# Fitting an antibody Fv to a bacterial PH domain-containing protein

A surface that mixes hydrophobic and charged groups sets a binder two tasks: to cover the nonpolar side chains, and to compensate the polar ones for any water they lose. This site, on a PH domain-containing protein from a Microscillaceae bacterium, poses both. A helical face places valine and isoleucine beside lysine, arginine and glutamate, while a neighbouring strand and loops add aromatic rings.

The target sequence is: MEKIEFAYVNTFGFQKNENLFVFKLLGQDQEFYIALDNLAAKTWIVKIVQCYREYVNLSFVFDSQFQVINIIE

The starting antibody Fv, with its heavy and light variable domains, is: VH: EVQLQESGAELMKPGASVKISCKATGYSVTDHLMEWIKQRPGHSLEWIGEISVRFGSTYYNEKVKGKVTFTADASSNTAYMQLSSLTSEDSAVYYCARIGTSDAYWGQGTTLTVSS VL: DIELTQSPATLSVTPGDSVSLSCRASQSVLNLLHWYQQKSHESPRLLIKYATELESGIPSRFSGSGSGTDFTLSINSVETEDFGVYFCQQLIQLPLTFGGGTKLDIK

A model of the two together, with the target as the first chain:
Amino acid sequence: MEKIEFAYVNTFGFQKNENLFVFKLLGQDQEFYIALDNLAAKTWIVKIVQCYREYVNLSFVFDSQFQVINIIE
Amino acid sequence: EVQLQESGAELMKPGASVKISCKATGYSVTDHLMEWIKQRPGHSLEWIGEISVRFGSTYYNEKVKGKVTFTADASSNTAYMQLSSLTSEDSAVYYCARIGTSDAYWGQGTTLTVSS
Amino acid sequence: DIELTQSPATLSVTPGDSVSLSCRASQSVLNLLHWYQQKSHESPRLLIKYATELESGIPSRFSGSGSGTDFTLSINSVETEDFGVYFCQQLIQLPLTFGGGTKLDIK
């Protein structure tokens, strides 16, 4: 089941032992994940950093495991 | 054009406090993070932290926790950094900066000298 | 914290020489790396963004390469105005960190 969130990024970082990039959205305690072996991972991580630093509002699409399926500007 | 103008050089005694200002022109301080960076003579750049004026949040490098306070005044488009309990280790040039993924703008630097 | 290690610490060259400056990250920073030039008594000046993209107004003799952990700033035919200190800086996570710098001196 897909979930769509229109939000700003609050925190982010790598989870070294899990091959994951982890982030939180502003105003939420839920962790969201990007698998680093995903072909889109590098593009999505750059967008997340841009969102955090420059206040770019993004639409996130997540699966039921809170993994990113897509990021739409 | 984006510009960051810092307040002038400061000569301070140990134990005092100082407040450095950074006035932005060409954009609103509520639209971008503001960074603060320290550089001692002959040394590399050390990130002090950042302020989000839009969301009212601050992030401080753990190395300076308790030493530094960031504030801002949106109506004057100015950010501030206060340093307390000054020691000779605080003698440095202090920069404000706006650092994005595709751009970076730096103030001219404020020289702080702490001398007994 | 992500450590950025720059080498060499100092390069002494004659104008007209070509040089390469290295920056190595302790973990991947993807392409989120800036290069700066800092001349004596000046604030840093952005040269290269996204590891490889030349900033507007910077001479084409400057170029950047690399991704992940290993990055290079190249200067073709060094000019006298290029002497100063060069820093790399990562943007992938907080705290933001800078390399120790490479000083480019006249021989």

All structures and outcomes here are computed, not measured, and each effect comes from comparing modelled interfaces. Every step modifies the best design so far, called the reference, and is judged against it. Numbering runs sequentially along each chain and follows no antibody convention.

## Heavy Leu33 to Gly

Heavy Leu33, in CDR-H1, rests against target Tyr52, Arg53 and Tyr55. Glycine removes its side chain altogether. Against the target, the Gly33 form is predicted to perform on a par with the reference, and leucine stays.

The glycine makes a backbone hydrogen bond to target Tyr55, while heavy Thr101 picks up target Arg53 and light Ile92 reaches target Ile45. These gains may offset the lost packing.

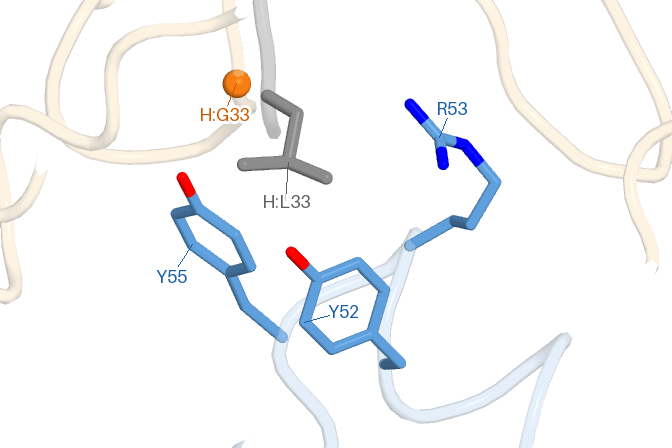
Heavy Leu33 to Gly, with the old side chain in gray, the new residue in orange, and target Tyr52, Arg53 and Tyr55 in blue. These views use one predicted model apiece and draw its polar contacts as dashes; the text goes by what most predictions agree on, which may be fewer bonds.

## Heavy Ile99 to Thr and light Ile92 to Glu

Heavy Ile99, in CDR-H3, makes a backbone hydrogen bond to target Arg53, and light Ile92, in CDR-L3, lies against target Phe14. Changing them to threonine and glutamate, respectively, greatly weakens predicted binding. Neither substitution is kept.

Heavy Thr99 preserves the backbone bond, but light Glu92 leaves target Phe14 for Phe21. Heavy Thr101 also trades packing with target Val49 and Gln50 for Arg53 and Glu54. A carboxylate plausibly suits the aromatic patch poorly, although the two substitutions cannot be judged separately.

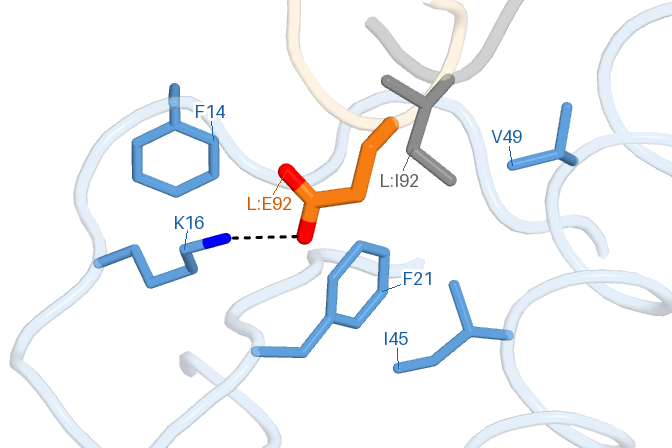
Light Ile92 to Glu, with target Phe14, Lys16, Phe21, Ile45 and Val49.

## Heavy Leu33 to Asn and light Leu32 to Ala

Asparagine replaces heavy Leu33 beside target Tyr52, Arg53 and Tyr55, and alanine replaces light Leu32, which covers target Val46 and Val49 from CDR-L1. The modelled complex is likely far looser than with the reference, and the pair is discarded.

Heavy Asn33 hydrogen-bonds to both tyrosines, while light Ala32 makes no lasting contact. Since heavy position 33 tolerates glycine, uncovering the valines is a reasonable suspect, but a penalty for burying the asparagine is also possible.

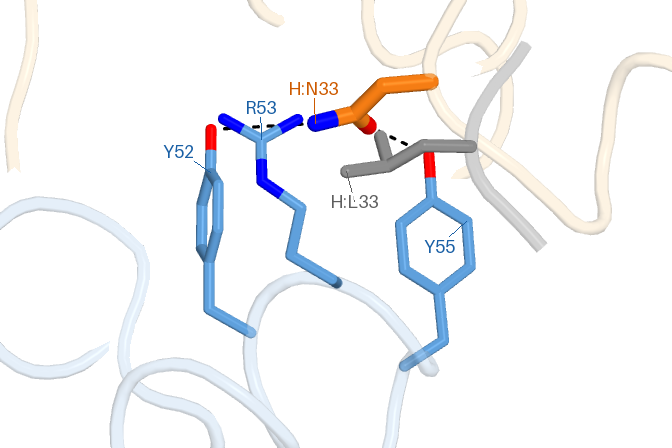
Heavy Leu33 to Asn, beside target Tyr52, Arg53 and Tyr55.

## Light Gln27 to Trp

Light Gln27, in CDR-L1, only grazes target Phe14. Versus the reference, the Trp27 variant is predicted to be the stronger binder, and it becomes the new reference.

The indole lies against target Phe14 and Lys16. Nearby, light Ile92 gains contact with target Ile45, and light Gln93 with target Gly13. A broad ring can cover both a phenyl group and the methylenes of a lysine, so the benefit probably comes from burying more nonpolar surface.

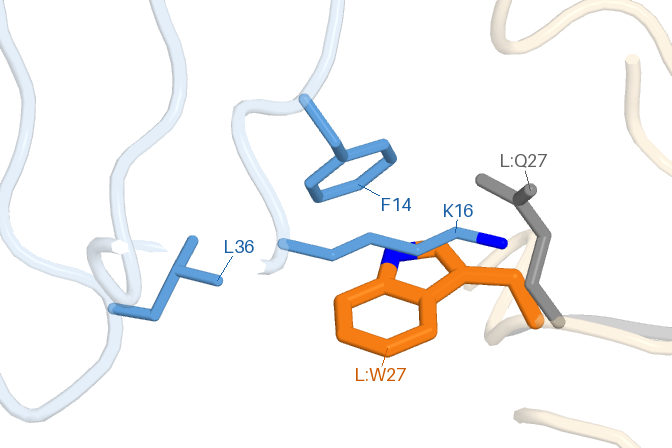
Light Gln27 to Trp, with target Phe14, Lys16 and Leu36.

## Heavy His32 to Glu and heavy Leu33 to Ile

In CDR-H1, heavy His32 skims target Glu54 and Tyr55, and heavy Leu33 contacts target Tyr52, Arg53 and Tyr55. The form with glutamate and isoleucine in their places is predicted to perform far worse than the reference and is dropped.

Heavy Ile33 keeps the tyrosines but loses target Arg53, heavy Glu32 stays marginal, and a hydrogen bond from light Tyr50 to target Gln50 disappears. Added negative charge near target Glu54 or an awkward fit of the β-branched isoleucine could be responsible.

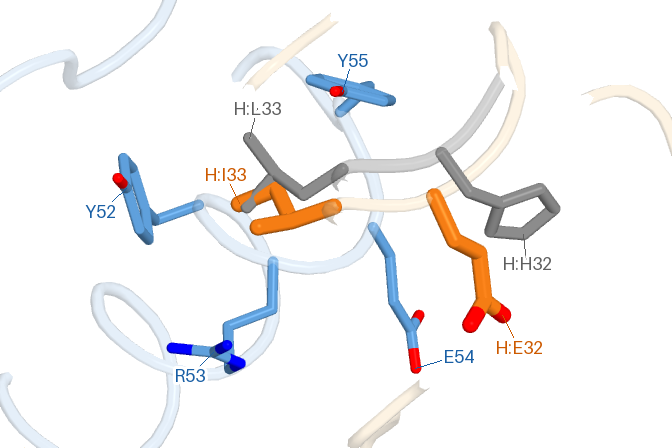
Heavy His32 to Glu and Leu33 to Ile, with target Tyr52, Arg53, Glu54 and Tyr55.

## Heavy Arg54 to Lys

Heavy Arg54, in CDR-H2, leans on target Tyr55. Substituting lysine has no appreciable effect on predicted binding, so arginine remains.

Lysine meets the same ring. Both residues carry a positive charge on a long aliphatic stem, which suggests that this contact has no special need for a guanidinium group.

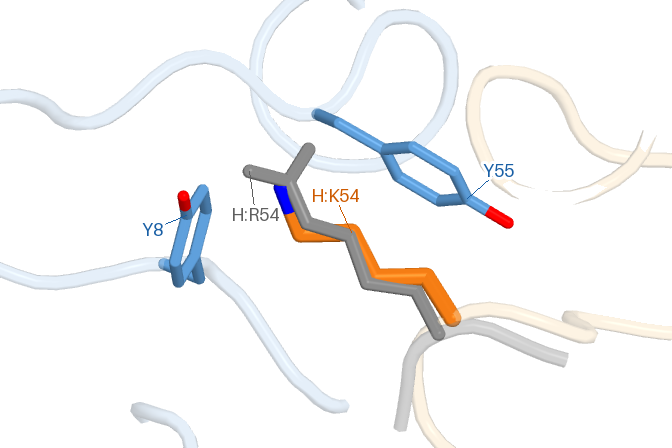
Heavy Arg54 to Lys, near target Tyr8 and Tyr55.

## Light Leu94 to Tyr

In the current reference, light Leu94 of CDR-L3 makes only glancing contact with target Tyr52 and Arg53. The complex bearing tyrosine here is expected to be about as tight as before, and the substitution is not adopted.

The new ring contacts target Phe12 and Tyr52 and hydrogen-bonds to Arg53. The added contacts do not explain the level result, though the cost of desolvating the hydroxyl may absorb some of the gain.

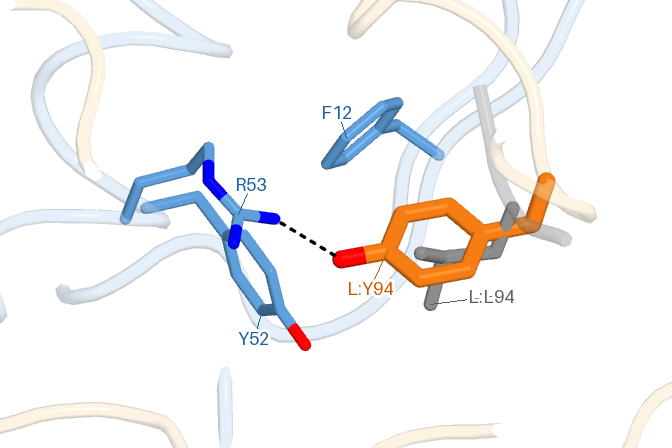
Light Leu94 to Tyr, with target Phe12, Tyr52 and Arg53.

## Heavy Thr101 to Ser

Heavy Thr101, in CDR-H3, sits against target Val49 and Gln50 and hydrogen-bonds to Glu54. The Ser101 variant is predicted to be an equally good binder, leaving the reference unchanged.

Serine gives up target Val49 but keeps Gln50 and the bond to Glu54, where it adds packing and a backbone hydrogen bond. The methyl group seems dispensable while the hydroxyl remains.

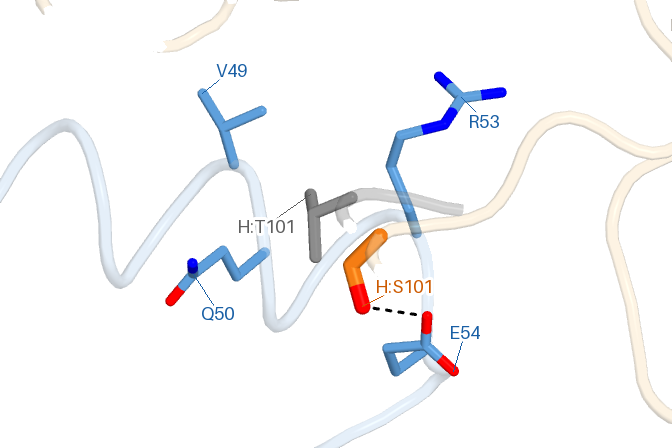
Heavy Thr101 to Ser, with target Val49, Gln50, Arg53 and Glu54.

## Heavy Ile99 to Glu

This step puts an acid in place of heavy Ile99, whose backbone bonds to target Arg53. Against the target, the Glu99 form is computed to perform worse than the reference, and isoleucine is retained.

The backbone bond disappears and no salt bridge replaces it. Target Gln50 also loses its contacts with heavy Thr101 and light Tyr50. Heavy Glu35 and Glu50 already pair with the arginine, so another carboxylate may crowd like charges and disturb the loop.

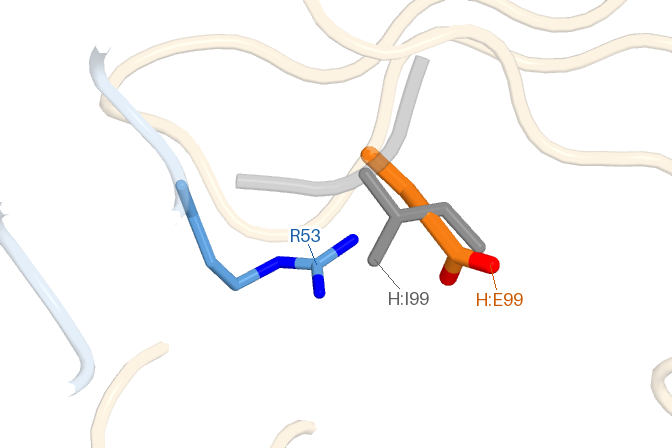
Heavy Ile99 to Glu, beside target Arg53.

## Light Trp27 to Ser

Light Trp27 covers target Phe14 and Lys16. Reducing it to serine weakens modelled binding, so tryptophan stays.

Serine has no steady hold on the target, and no other contact changes. This supports the inference that the indole contributes directly, by reaching a surface that glutamine and serine leave largely uncovered.

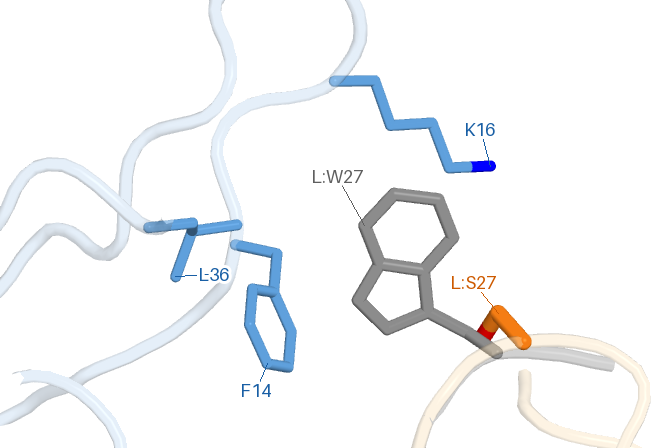
Light Trp27 to Ser, with target Phe14, Lys16 and Leu36.

## Heavy Ser102 to Arg

Heavy Ser102, in CDR-H3, lies just within reach of target Glu54. With arginine here, the modelled complex is likely no tighter or looser than the reference, which stands.

The arginine only brushes target Gln50 and Glu54 and forms no salt bridge. Target Gln50 exchanges its hydrogen bond with light Tyr50 for one with heavy Thr101. An opposite charge apparently adds little when it is merely nearby.

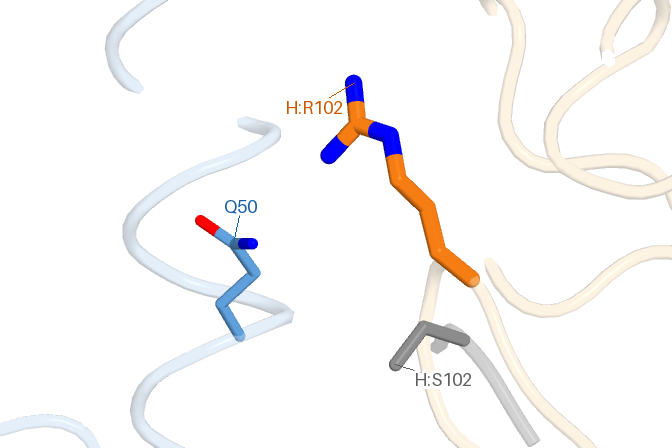
Heavy Ser102 to Arg, near target Gln50.

## Light Leu94 to Phe and light Leu96 to Ala

Both CDR-L3 leucines make faint contact with target Arg53, and light Leu94 also with target Tyr52. Versus the reference, the variant with light Phe94 and Ala96 is expected to bind equally well, and it is not carried forward.

The phenylalanine settles against target Phe12 and Tyr52, the alanine falls out of contact, and light Tyr50 loses its bond to target Gln50. Gains and losses may cancel, or each may be small.

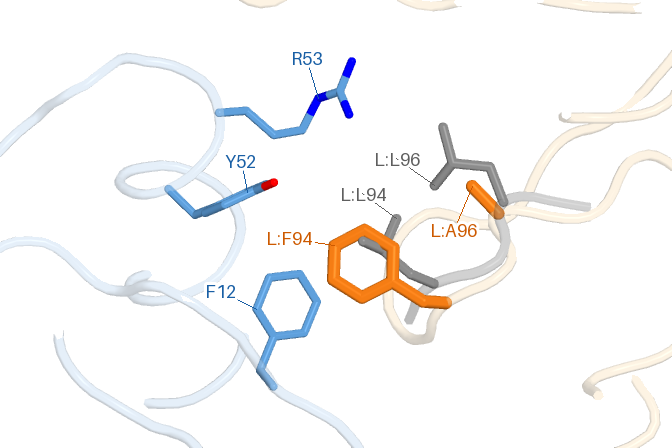
Light Leu94 to Phe and Leu96 to Ala, with target Phe12, Tyr52 and Arg53.

## Light Leu30 to Ile

Light Leu30, in CDR-L1, lies across target Lys42, Ile45 and Val46 on the helical face. The Ile30 form is predicted to perform better than the reference and replaces it.

Isoleucine touches the same residues, and the only change elsewhere is that light Gln93 leaves target Gly13, so the contacts do not explain the gain. Moving the branch closer to the backbone may give a snugger fit to the helix.

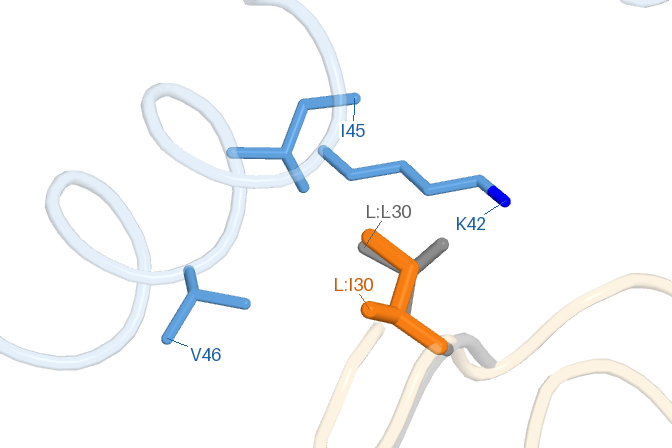
Light Leu30 to Ile, with target Lys42, Ile45 and Val46.

## Heavy Phe55 to Gln

Heavy Phe55, in CDR-H2, nestles among the target loop residues Tyr8, Leu26 and Tyr55. Changing it to glutamine has essentially no effect on computed binding, and phenylalanine is kept.

Glutamine loses target Leu26 and Tyr55 but stays against Tyr8 and hydrogen-bonds to it. The polar interaction may compensate for the smaller hydrophobic contact.

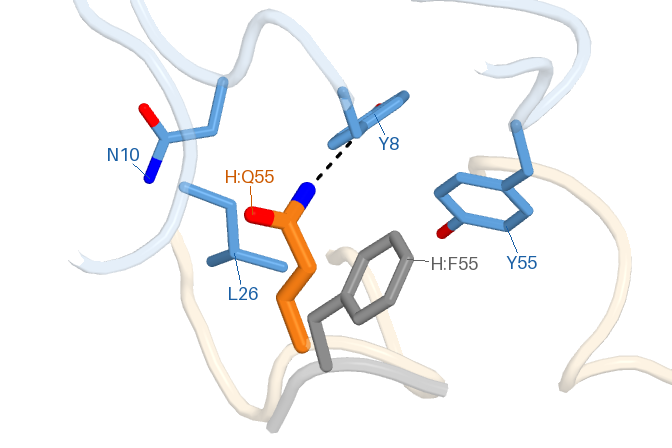
Heavy Phe55 to Gln, among target Tyr8, Asn10, Leu26 and Tyr55.

## Light Leu94 to Pro

In this reference, light Leu94 rests on target Tyr52. The complex bearing proline instead is predicted to be no different in strength, and leucine stays.

Proline contacts target Phe12 in place of Tyr52. Taken with the tyrosine and phenylalanine variants, this suggests a permissive position that accepts several shapes without favoring any.

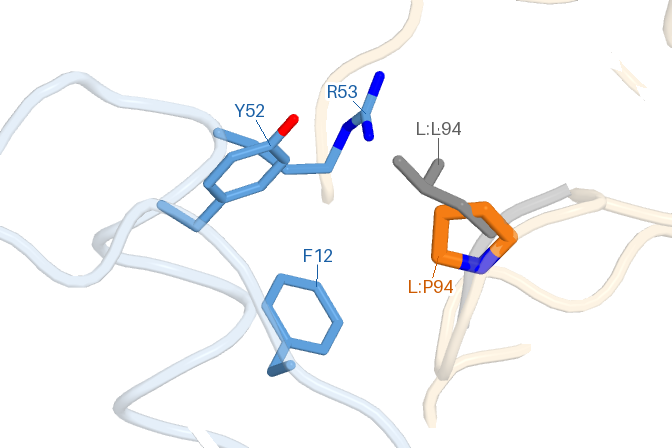
Light Leu94 to Pro, with target Phe12, Tyr52 and Arg53.

## Light Tyr50 to Trp

Light Tyr50, in CDR-L2, hydrogen-bonds to target Gln50. The Trp50 variant is modelled as an equally good binder, so the reference keeps tyrosine.

Tryptophan forfeits the bond but lies against target Val46 and Gln50. The wider ring appears to recover through packing about what the hydrogen bond supplies.

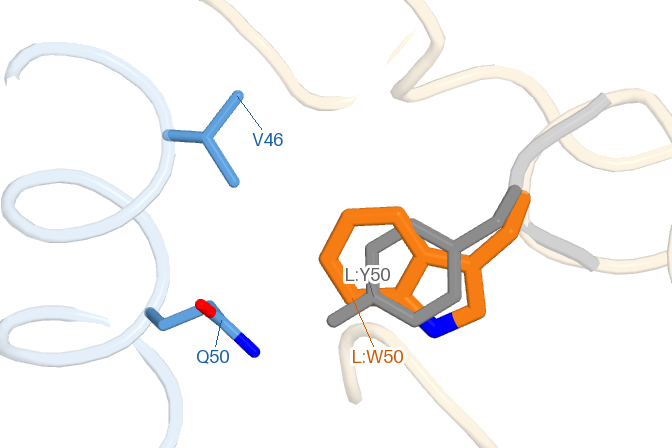
Light Tyr50 to Trp, beside target Val46 and Gln50.

## Heavy Glu35 to Ile

Heavy Glu35, in CDR-H1, forms a salt bridge with target Arg53. The Ile35 form is predicted to perform on a par with the reference and is not taken up.

Isoleucine scarcely reaches the arginine, but heavy Tyr59 gains a hydrogen bond to target Asn10 and packing with target Tyr52. These may compensate, or the lost bridge may be worth little while heavy Glu50 still pairs with the same charge.

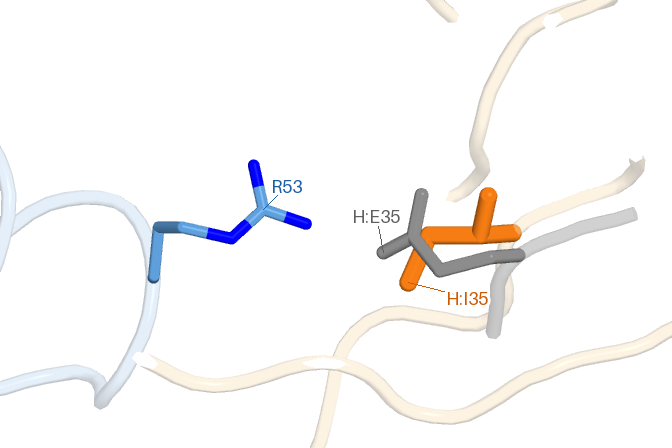
Heavy Glu35 to Ile, near target Arg53.

## Heavy Tyr59 to Lys and light Leu91 to Tyr

In the reference, heavy Tyr59 of CDR-H2 has no stable target contact, and light Leu91 of CDR-L3 only skirts target Val49 and Arg53. Substituting lysine and tyrosine, respectively, improves predicted binding, and both are kept.

Heavy Lys59 hydrogen-bonds to target Tyr52 and to the backbone of target Asn10, while light Tyr91 lies against target Arg53. A flexible donor can reach acceptors that a rigid ring misses, and an aromatic face suits arginine. Either substitution, or both, may supply the gain.

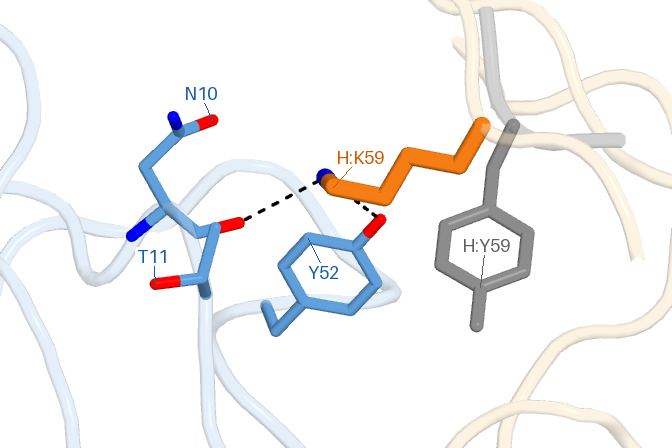
Heavy Tyr59 to Lys, with target Asn10, Thr11 and Tyr52.

## The resulting Fv

The best design overall combines light Gln27 to Trp, light Leu30 to Ile, light Leu91 to Tyr and heavy Tyr59 to Lys. It is predicted to bind far better than the starting Fv, and its interface is modelled with confidence.

Its sequence is: VH: EVQLQESGAELMKPGASVKISCKATGYSVTDHLMEWIKQRPGHSLEWIGEISVRFGSTKYNEKVKGKVTFTADASSNTAYMQLSSLTSEDSAVYYCARIGTSDAYWGQGTTLTVSS VL: DIELTQSPATLSVTPGDSVSLSCRASWSVINLLHWYQQKSHESPRLLIKYATELESGIPSRFSGSGSGTDFTLSINSVETEDFGVYFCQQYIQLPLTFGGGTKLDIK

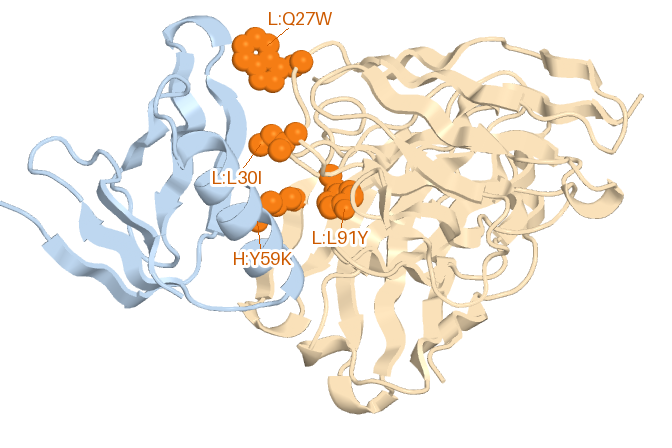
The whole final complex, with the target in pale blue, the binder in pale orange, and the side chains that differ from the start as orange spheres.

## What this target asks of a binder

On the light chain, the predictions favor hydrophobic cover: a large aromatic at position 27 over target Phe14 and Lys16, and isoleucine at position 30 against target Lys42, Ile45 and Val46. Light Leu32 and Ile92 extend this surface and are best left bulky and nonpolar, although the evidence for each comes from paired substitutions.

Around target Tyr52, Arg53, Glu54 and Tyr55, the favored design mixes packing with polar bonds. Heavy Glu35 and Glu50 pair with the arginine, heavy Ile99 bonds to it through the backbone, heavy Leu33 covers it and both tyrosines, and a small hydroxyl residue at heavy position 101 meets the glutamate. A long donor at heavy position 59 and an aromatic at light position 91 are favored as a pair. Heavy positions 35, 54, 55 and 102 and light positions 50 and 94 tolerate the alternatives tried.

The predictions disfavor a small polar residue at light position 27, an acid at heavy position 99, and heavy Glu32 combined with Ile33. Every variant that introduces a glutamate has weaker predicted binding, though only at heavy position 99 is that change isolated. Closer nonpolar fit is better supported here than adding a charge simply because its opposite lies nearby.